Client: The target is a RelE/ParE family toxin from Endozoicomonas, the toxin half of a type II toxin-antitoxin pair, and the binder is a nanobody. These are the two chains I'm starting from.

Target sequence: MKVRLSVAARDDYRKIATYLDEHCPAVTDRILDTLKFNLDRLQDHPMAGNKVGRYRKIQVVGTPYVMYYLLTTSELLVVRIFHEKQKR
Starting nanobody: EVQLVESGGGLVQTGDSLRLSCAASGSIFLYNYLAWFRQAPGKQRELVARVRVSGGINYADFAKVRFTISRDTAKQTVYLQMSSLRPEDTAVYYCAVKISLGLYWGQGTQVTVSS

Backbone model:
């Protein structure tokens, strides 16, 4: 399954890194590494997320972040990456 | 697969400026940082400068005043502007990208500064 990030998800990733570098610089690399690891795992298990309308939602284990993604026959598109306490 | 190609090296004289470029092929949007390293003959490879995906920049002490790292996100390119070059800056300069636990390297570009 090919995994891609939308423009919005790429911006979410950069904003997460910016927030962490400002507030918790010691953990930034660990969180980013964990996001990448969970994306790789999701590539192998694309159905792991819970359905939310036309999206799927999955907690990024080991972080306070959730990923929203769309699934086609050949592609997984990460649409957003939010903090778990963000409103819908 | 990520491939990095450096360019802009060459033979210059003390006091000259050079601009190094590094272009990435393949997607690097999930990187932790982009960096320049250098390695002089017989010495260990050392960090020159890095720019984090957040935009945060770190310089080695020898580079703080004379070198500037920058990036063009749209072109997936990182630059090193080097000013007031000295013979001790003679080295192979390597572009690098950190993605998760991996550190990926270009082939290097030679910079030689004559007195």
């Amino acid at each position: 399954m090919k995994v891609r990030l939308s423009v919005a998800a790429r911006d979410d990733y950069r904003k997460i890194a910016t927030y962490l570098d400002e507030h918790c610089p010691a953990v930034t690399d660990r969180i980013l590494d964990t996001l990448k690891f969970n994306l790789d795992r999701l590539q192998d298990h694309p159905m792991a997320g819970n359905k939310v309308g036309r999206y799927r939602k999955i907690q990024v284990v080991g972080t306070p972040y959730v990923m929203y993604y769309l699934l086609t026959t050949s592609e997984l598109l990460v649409v957003r990456i939010f903090h778990e306490k963000q409103k819908r | 697969e990520v491939q990095l190609v450096e360019s802009g090296g060459g033979l210059v004289q003390t006091g000259d400026s050079l601009r190094l470029s590094c272009a990435a092929s393949g997607s690097i949007f999930l990187y932790n940082y982009l960096a320049w390293f250098r390695q002089a003959p017989g010495k260990q490879r050392e960090l020159v400068a890095r720019v984090r995906v957040s935009g945060g920049i770190n310089y080695a002490d020898f580079a703080k005043v004379r070198f500037t790292i920058s990036r063009d996100t749209a072109k997936q390119t990182v630059y090193l502007q080097m000013s007031s070059l000295r013979p001790e800056d003679t080295a192979v300069y390597y572009c690098a990208v950190k993605i998760s636990l991996g550190l990926y390297w270009g082939q290097g570009t030679q910079v030689t500064v004559s007195s």

How does the starting design sit on the target?

Consultant: Residues are numbered sequentially along each chain, so these are not standard antibody numbers. The nanobody is modelled against a mostly helical face of the toxin, with all three of its loops taking part. In the first loop, Phe29 rests against the target's Arg10, and Leu30 lies among the target's Leu5, Tyr13 and Lys36. The backbones of Leu30 and Tyr31 both hydrogen-bond to the target's Tyr13, while Asn32 hydrogen-bonds to its Asp29 and Asp33. In the second loop, Arg52 forms salt bridges with the target's Asp21 and Asp29, Val53 touches its Tyr13, and Ser54 hydrogen-bonds to Asp21. From the third loop, Ser100 leans on the target's Lys36. Structures and outcomes alike are computed from modelled interfaces; nothing here has been measured at the bench.

Client: Take position 32 first. Could I trouble you to assess whether N32I turns this into a better or a worse binder?

Consultant: A better binder, by prediction. Asn32 gives up its hydrogen bonds to the target's Asp29 and Asp33, and Ile32 settles against the target's Leu32 instead. The third loop also gains: Ser100 now hydrogen-bonds to Asp33, and Leu101 rests against that same residue. A likely reason is that a greasy side chain suits the neighbouring leucine, with the new third-loop contacts making up for the lost polar ones. N32I is carried forward, and this variant becomes the current lead.

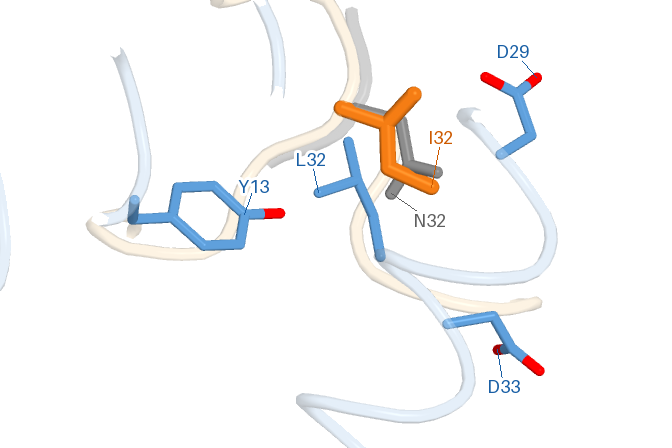
N32I in close-up, with the old side chain in gray, the new one in orange and the target's Tyr13, Asp29, Leu32 and Asp33 in blue. The close-ups each come from a single predicted structure, whose polar contacts are dashed; the text counts only contacts that most of the models share.

Client: Were the binder to carry F29E, how would it fare against the target relative to the current lead?

Consultant: Likely far worse, according to the model. Phe29 lies against the target's Leu5 and Arg10, whereas Glu29 hardly reaches either. An acid near Arg10 sounds attractive on charge grounds, but no salt bridge appears here, so the mutation seems to give up greasy contact for nothing in return. Val53 also loses its touch on the target's Arg14, though Leu30 picks up Leu39. The lead keeps Phe29.

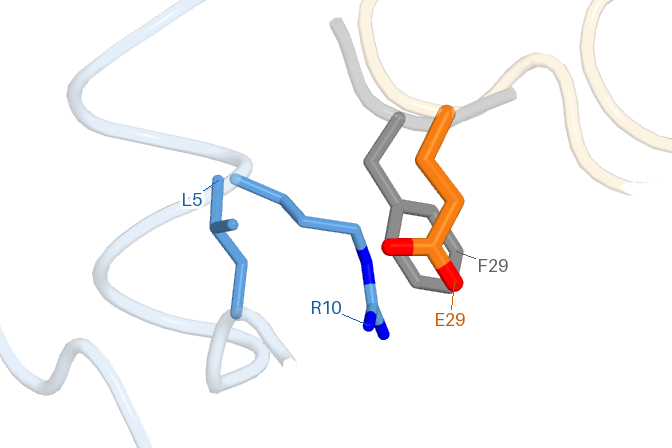
F29E in close-up, beside the target's Leu5 and Arg10.

Client: Back to position 32. Does I32L favour binding or disfavour it?

Consultant: It is predicted to disfavour it. Leu32 still rests against the target's Leu32, so the direct contact survives. What disappears is in the third loop, where Ser100 loses its hydrogen bond to the target's Asp33 and Leu101 moves off that residue. Leu30 gains contact with Leu39, apparently not enough to compensate. The two side chains are equally greasy, so the difference probably lies in shape. Ile32 stays.

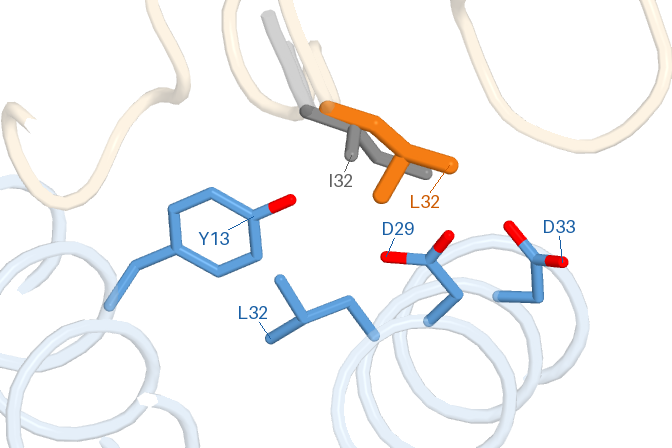
I32L in close-up, with the target's Tyr13, Asp29, Leu32 and Asp33.

Client: Next door is Tyr31, which meets the target's Tyr13 through its backbone. Where does the Y31A variant land relative to the current lead?

Consultant: Far below it, in the predictions. Ala31 no longer makes the backbone hydrogen bond to the target's Tyr13, and the third-loop contacts to Asp33 from Ser100 and Leu101 vanish too. Since that hydrogen bond never belonged to the side chain, the large aromatic ring may matter indirectly, by helping to hold the loop in place. The current lead is unchanged.

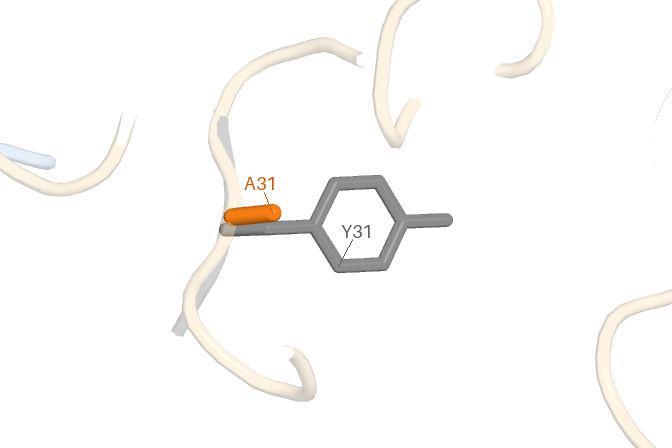
Y31A in close-up; no target residue lies close enough to be drawn.

Client: Could I trouble you to assess whether L30M makes the lead a better or a worse binder?

Consultant: A better one, as modelled. Leu30 touches the target's Tyr13 and Lys36. Met30 keeps both, adds Leu5 and Leu35, and retains the backbone hydrogen bond to Tyr13. Methionine's longer, flexible, nonpolar side chain probably lets it cover more of this greasy patch. L30M is carried forward alongside N32I, and the pair defines the new lead.

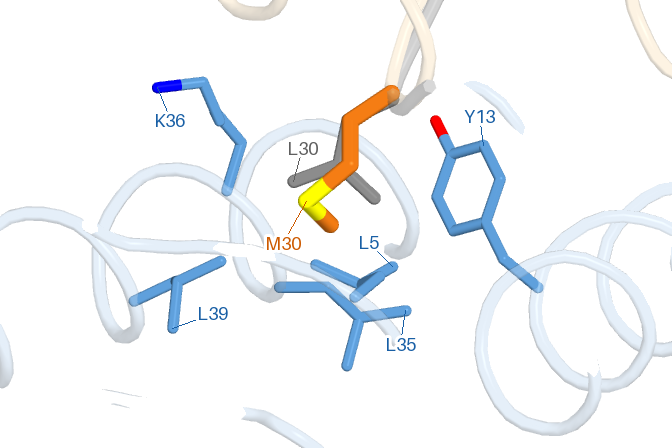
L30M in close-up, with the target's Leu5, Tyr13, Leu35, Lys36 and Leu39.

Client: Now the third loop, where Ser100 hydrogen-bonds to the target's Asp33 and rests on Lys36. Were the binder to carry S100V, how would it compare with the current lead?

Consultant: It is expected to be far worse. Val100 keeps the contact with Lys36 but cannot replace the side-chain hydrogen bond to Asp33. The damage spreads: Leu101 loses both its backbone hydrogen bond to Asp33 and its packing there, and Val53 leaves Arg14. Met30 does gain Leu39. The added bulk at position 100 may be what disturbs the loop. Ser100 remains.

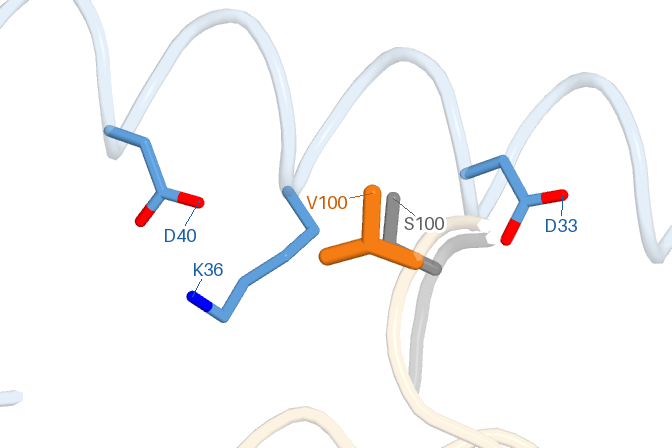
S100V in close-up, with the target's Asp33, Lys36 and Asp40.

Client: Suppose two neighbours change together, Y31F + I32N. Does that favour binding or disfavour it?

Consultant: The pair is predicted to disfavour it. Phe31 preserves the backbone hydrogen bond to the target's Tyr13. Asn32 recovers its hydrogen bonds to Asp29 and Asp33 but drops the contact with Leu32, and the third loop loses its contacts to Asp33 from Ser100 and Leu101. That resembles the starting arrangement at position 32, which also ranked below isoleucine, but the two mutations came together, so the blame can't be divided with certainty. Neither is kept.

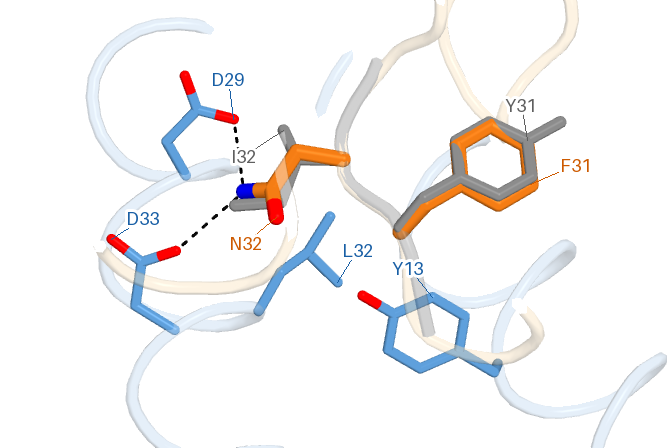
Y31F + I32N in close-up, with the target's Tyr13, Asp29, Leu32 and Asp33.

Client: Glutamate has been tried at position 29. Where does the shorter acid, F29D, land relative to the current lead?

Consultant: About level with it, by prediction. Phe29 gives up its contact with the target's Leu5, and Asp29 forms a salt bridge with Arg10. One kind of contact seems to be exchanged for another of similar worth. Unlike the glutamate, this acid does find its partner in the model. With no clear gain, the lead still carries Phe29.

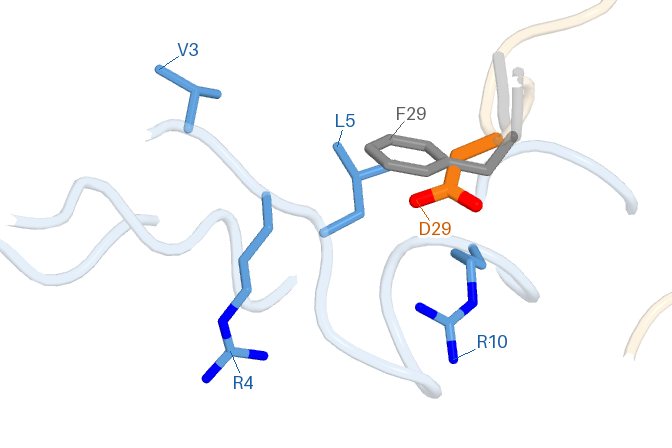
F29D in close-up, with the target's Val3, Arg4, Leu5 and Arg10.

Client: Could I trouble you to assess whether S100Q gives a better or a worse binder?

Consultant: A worse one, the predictions say. Gln100 stays against the target's Lys36 but loses the hydrogen bond to Asp33, even though its side chain is polar and capable of one. Its greater length may carry it past the place serine occupies. The lead stands as it was.

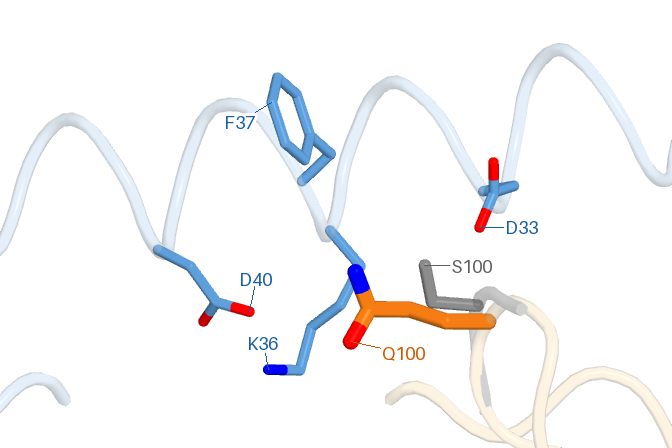
S100Q in close-up, with the target's Asp33, Lys36, Phe37 and Asp40.

Client: Were the binder to carry F29D + S100G, how would it fare against the current lead?

Consultant: Likely better. Asp29 again pairs with the target's Arg10 in place of the contact with Leu5. Gly100 has no side chain to offer, so the hydrogen bond to Asp33 goes and contact with Lys36 all but disappears; Leu101 loses its backbone hydrogen bond to Asp33 as well. In exchange, Lys98 forms a salt bridge with Asp33, a sound match of opposite charges. F29D alone was roughly neutral, which hints that the glycine contributes, but S100G was not tested alone. Both mutations are carried forward, joining N32I and L30M in the new lead.

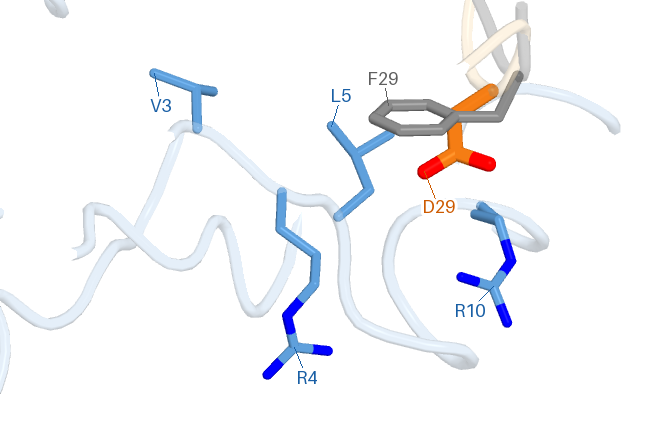
The F29D part of F29D + S100G in close-up, with the target's Val3, Arg4, Leu5 and Arg10.

Client: Does Y31V + G100Q favour binding or disfavour it?

Consultant: It is predicted to disfavour it strongly. The model doesn't settle on a trustworthy placement for this variant, so its contacts can't be read. Val31 lacks an aromatic ring and Gln100 restores bulk where glycine had none; either could be harmful, and the pair doesn't say which. Tyr31 and Gly100 stay.

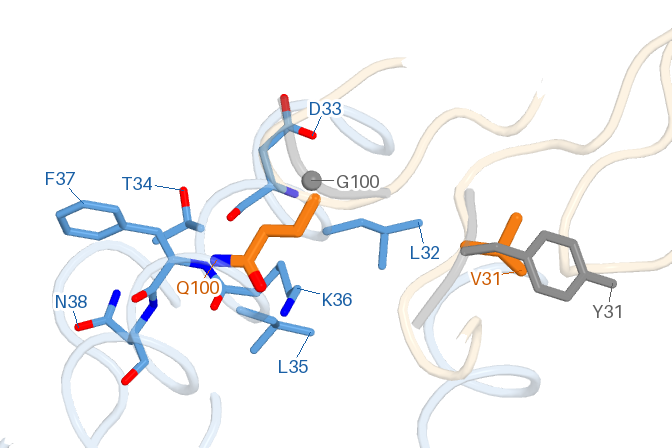
Y31V + G100Q in close-up, laid onto the earlier design's pose, with the target's Leu32, Asp33, Thr34, Leu35, Lys36, Phe37 and Asn38.

Client: Where does the M30L + R52L variant land relative to the current lead?

Consultant: Far below it, as computed. Leu30 keeps most of methionine's contacts and the backbone hydrogen bond to the target's Tyr13, losing only Leu35. Leu52 loses more: arginine's salt bridges to Asp21 and Asp29 are gone, and little contact remains. An uncharged side chain can't satisfy those acids, so R52L is the likelier culprit, though the pair doesn't isolate it. Met30 and Arg52 remain.

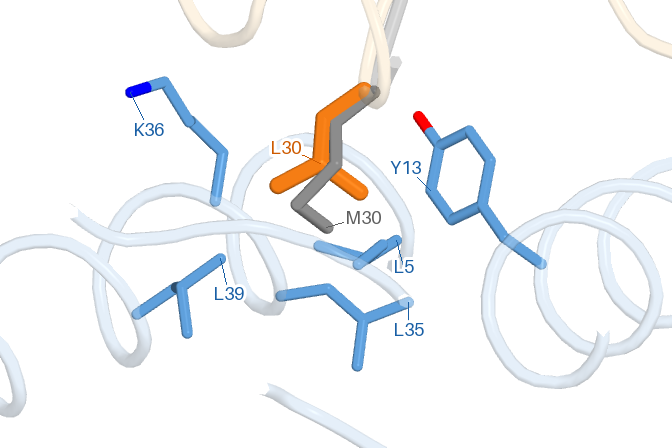
The M30L part of M30L + R52L in close-up, with the target's Leu5, Tyr13, Leu35, Lys36 and Leu39.

Client: Gly100 touches very little. Could I trouble you to assess whether G100Y, which fills that space, makes a better or a worse binder?

Consultant: A far worse one, by prediction, despite new contacts. Tyr100 rests on the target's Lys36 and hydrogen-bonds to Asp40, while neighbouring Ile99 loses its own contact with Lys36. The large ring may crowd the loop, at a cost the contact list doesn't fully show. Glycine stays.

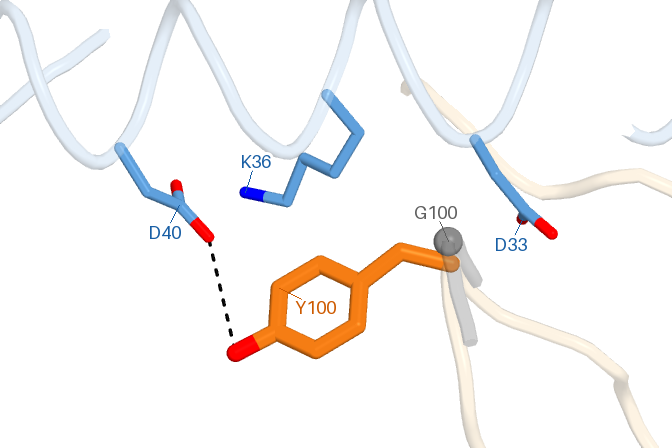
G100Y in close-up, with the target's Asp33, Lys36 and Asp40.

Client: Were the binder to carry a small acid there instead, G100D, how would it fare?

Consultant: Likely far worse than the current lead. The model gives no dependable placement, so there are no contacts to interpret. A negative charge close to the target's Asp33 and Asp40 would probably be repelled, which fits the result without proving the cause. The lead is unchanged.

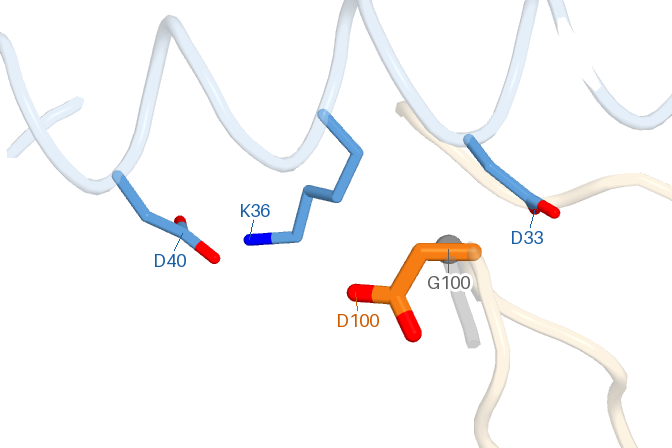
G100D in close-up, laid onto the earlier design's pose, with the target's Asp33, Lys36 and Asp40.

Client: In the second loop, Val53 touches the target's Tyr13 and Arg14. Does V53Y favour binding or disfavour it?

Consultant: It disfavours it, and by a wide margin in the predictions. Tyr53 touches the same two residues, so the contacts don't explain the drop. Tyrosine is much larger than valine, and crowding is a possible cause, no more than that. Val53 stays.

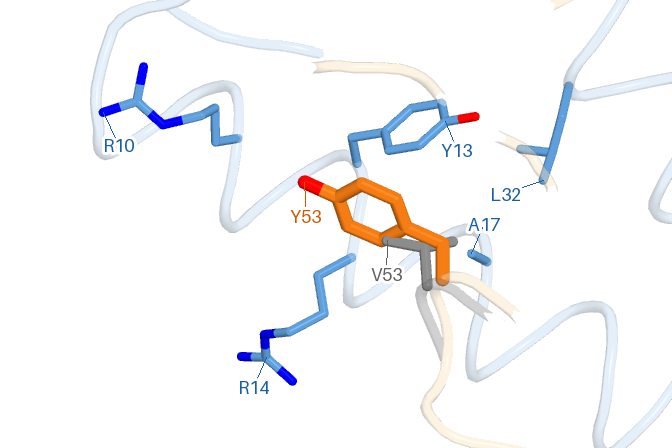
V53Y in close-up, with the target's Arg10, Tyr13, Arg14, Ala17 and Leu32.

Client: Leu101 is a greasy residue lying against an acid, the target's Asp33. Where does the L101H variant land?

Consultant: Roughly on par with the current lead, as modelled. His101 stays against Asp33 and adds hydrogen bonds to it from both side chain and backbone, but Lys98 loses its salt bridge with the same residue. The gain and the loss appear to cancel. Leu101 is retained.

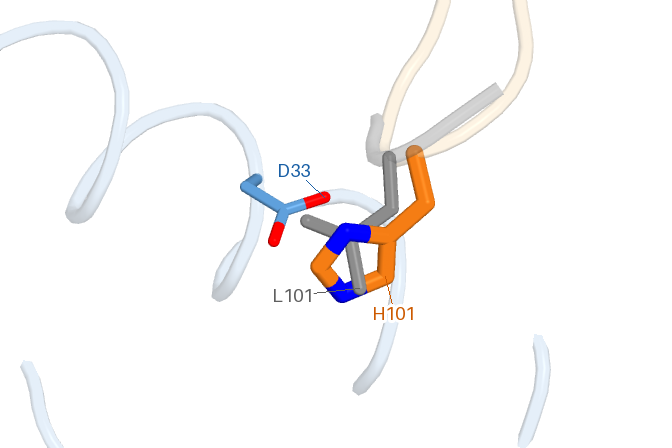
L101H in close-up, with the target's Asp33.

Client: Could I trouble you to assess L101I in the same way: better or worse?

Consultant: Neither; it is predicted to stay comparable. Ile101 rests against Asp33 just as leucine does, and the two are alike in size and greasiness, so little change is unsurprising. The lead keeps its leucine.

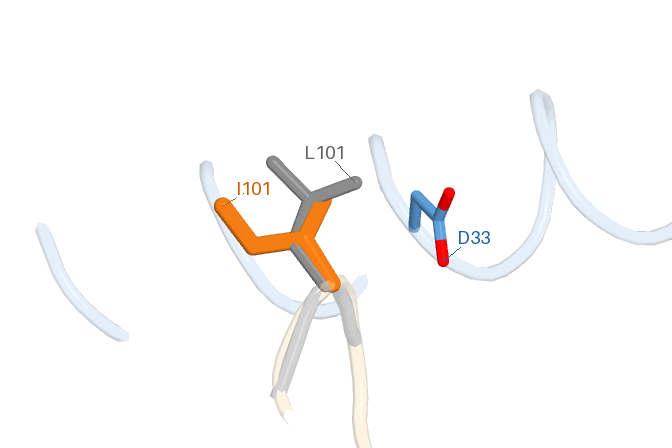
L101I in close-up, with the target's Asp33.

Client: And were it to carry L101K, putting a positive charge beside that acid?

Consultant: Likely on par with the current lead. Lys101 does form a salt bridge with Asp33, while Ser54 loses contact with the target's Ala17. Asp33 already has Lys98 as a partner, so a second positive charge may add little. Leu101 stays.

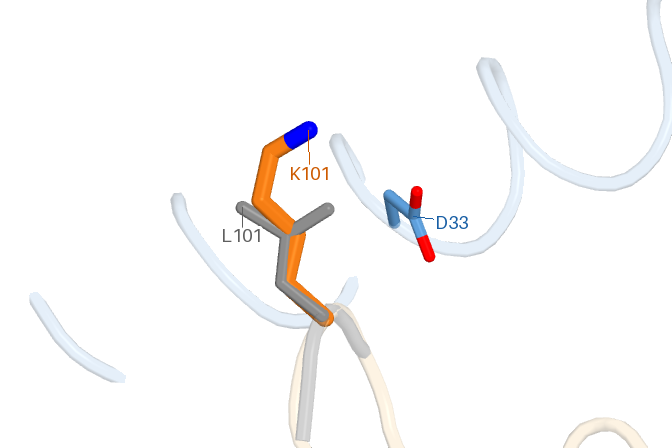
L101K in close-up, with the target's Asp33.

Client: Which design stands at the end?

Consultant: The overall best carries F29D + L30M + N32I + S100G, and it is predicted to be far better than the starting design.

Final nanobody: EVQLVESGGGLVQTGDSLRLSCAASGSIDMYIYLAWFRQAPGKQRELVARVRVSGGINYADFAKVRFTISRDTAKQTVYLQMSSLRPEDTAVYYCAVKIGLGLYWGQGTQVTVSS

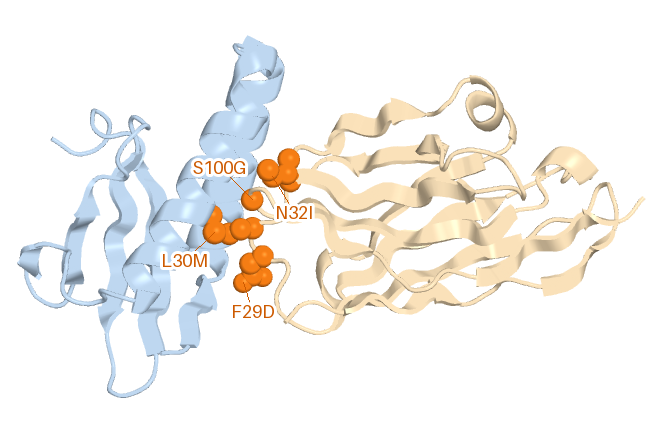
The whole final complex, with the target in pale blue, the binder in pale orange and the side chains that differ from the start as orange spheres.

Client: So what does this target want from a binder?

Consultant: The predictions favour greasy side chains in the middle of the first loop and positive charge where the target shows its acids. At position 30, a long nonpolar side chain suits the patch around the target's Leu5, Tyr13, Leu35 and Leu39, with methionine ahead of leucine. At position 32, isoleucine is preferred to asparagine and to leucine. Tyr31 is best left alone: alanine is costly, while phenylalanine and valine were tried only alongside other mutations.

Position 29 accepts phenylalanine or an aspartate that pairs with the target's Arg10, but not glutamate. Arg52 probably matters for its salt bridges to Asp21 and Asp29, though its loss was tested only in a pair. Lys98 and Ser54 make sensible polar contacts, with Asp33 and Asp21 respectively, but neither was varied.

At position 100, small is safest. Glycine sits in the best design and serine served earlier leads, while valine, glutamine, tyrosine and aspartate all accompany losses, glutamine once in a pair. Position 53 favours valine over bulky tyrosine. Position 101 is forgiving, taking leucine, isoleucine, histidine or lysine with little change. The things to avoid are bulk at 53 and 100, and an acid at 100 facing the target's own acids. Extra contacts alone are no guarantee either, as the tyrosine at position 100 suggests.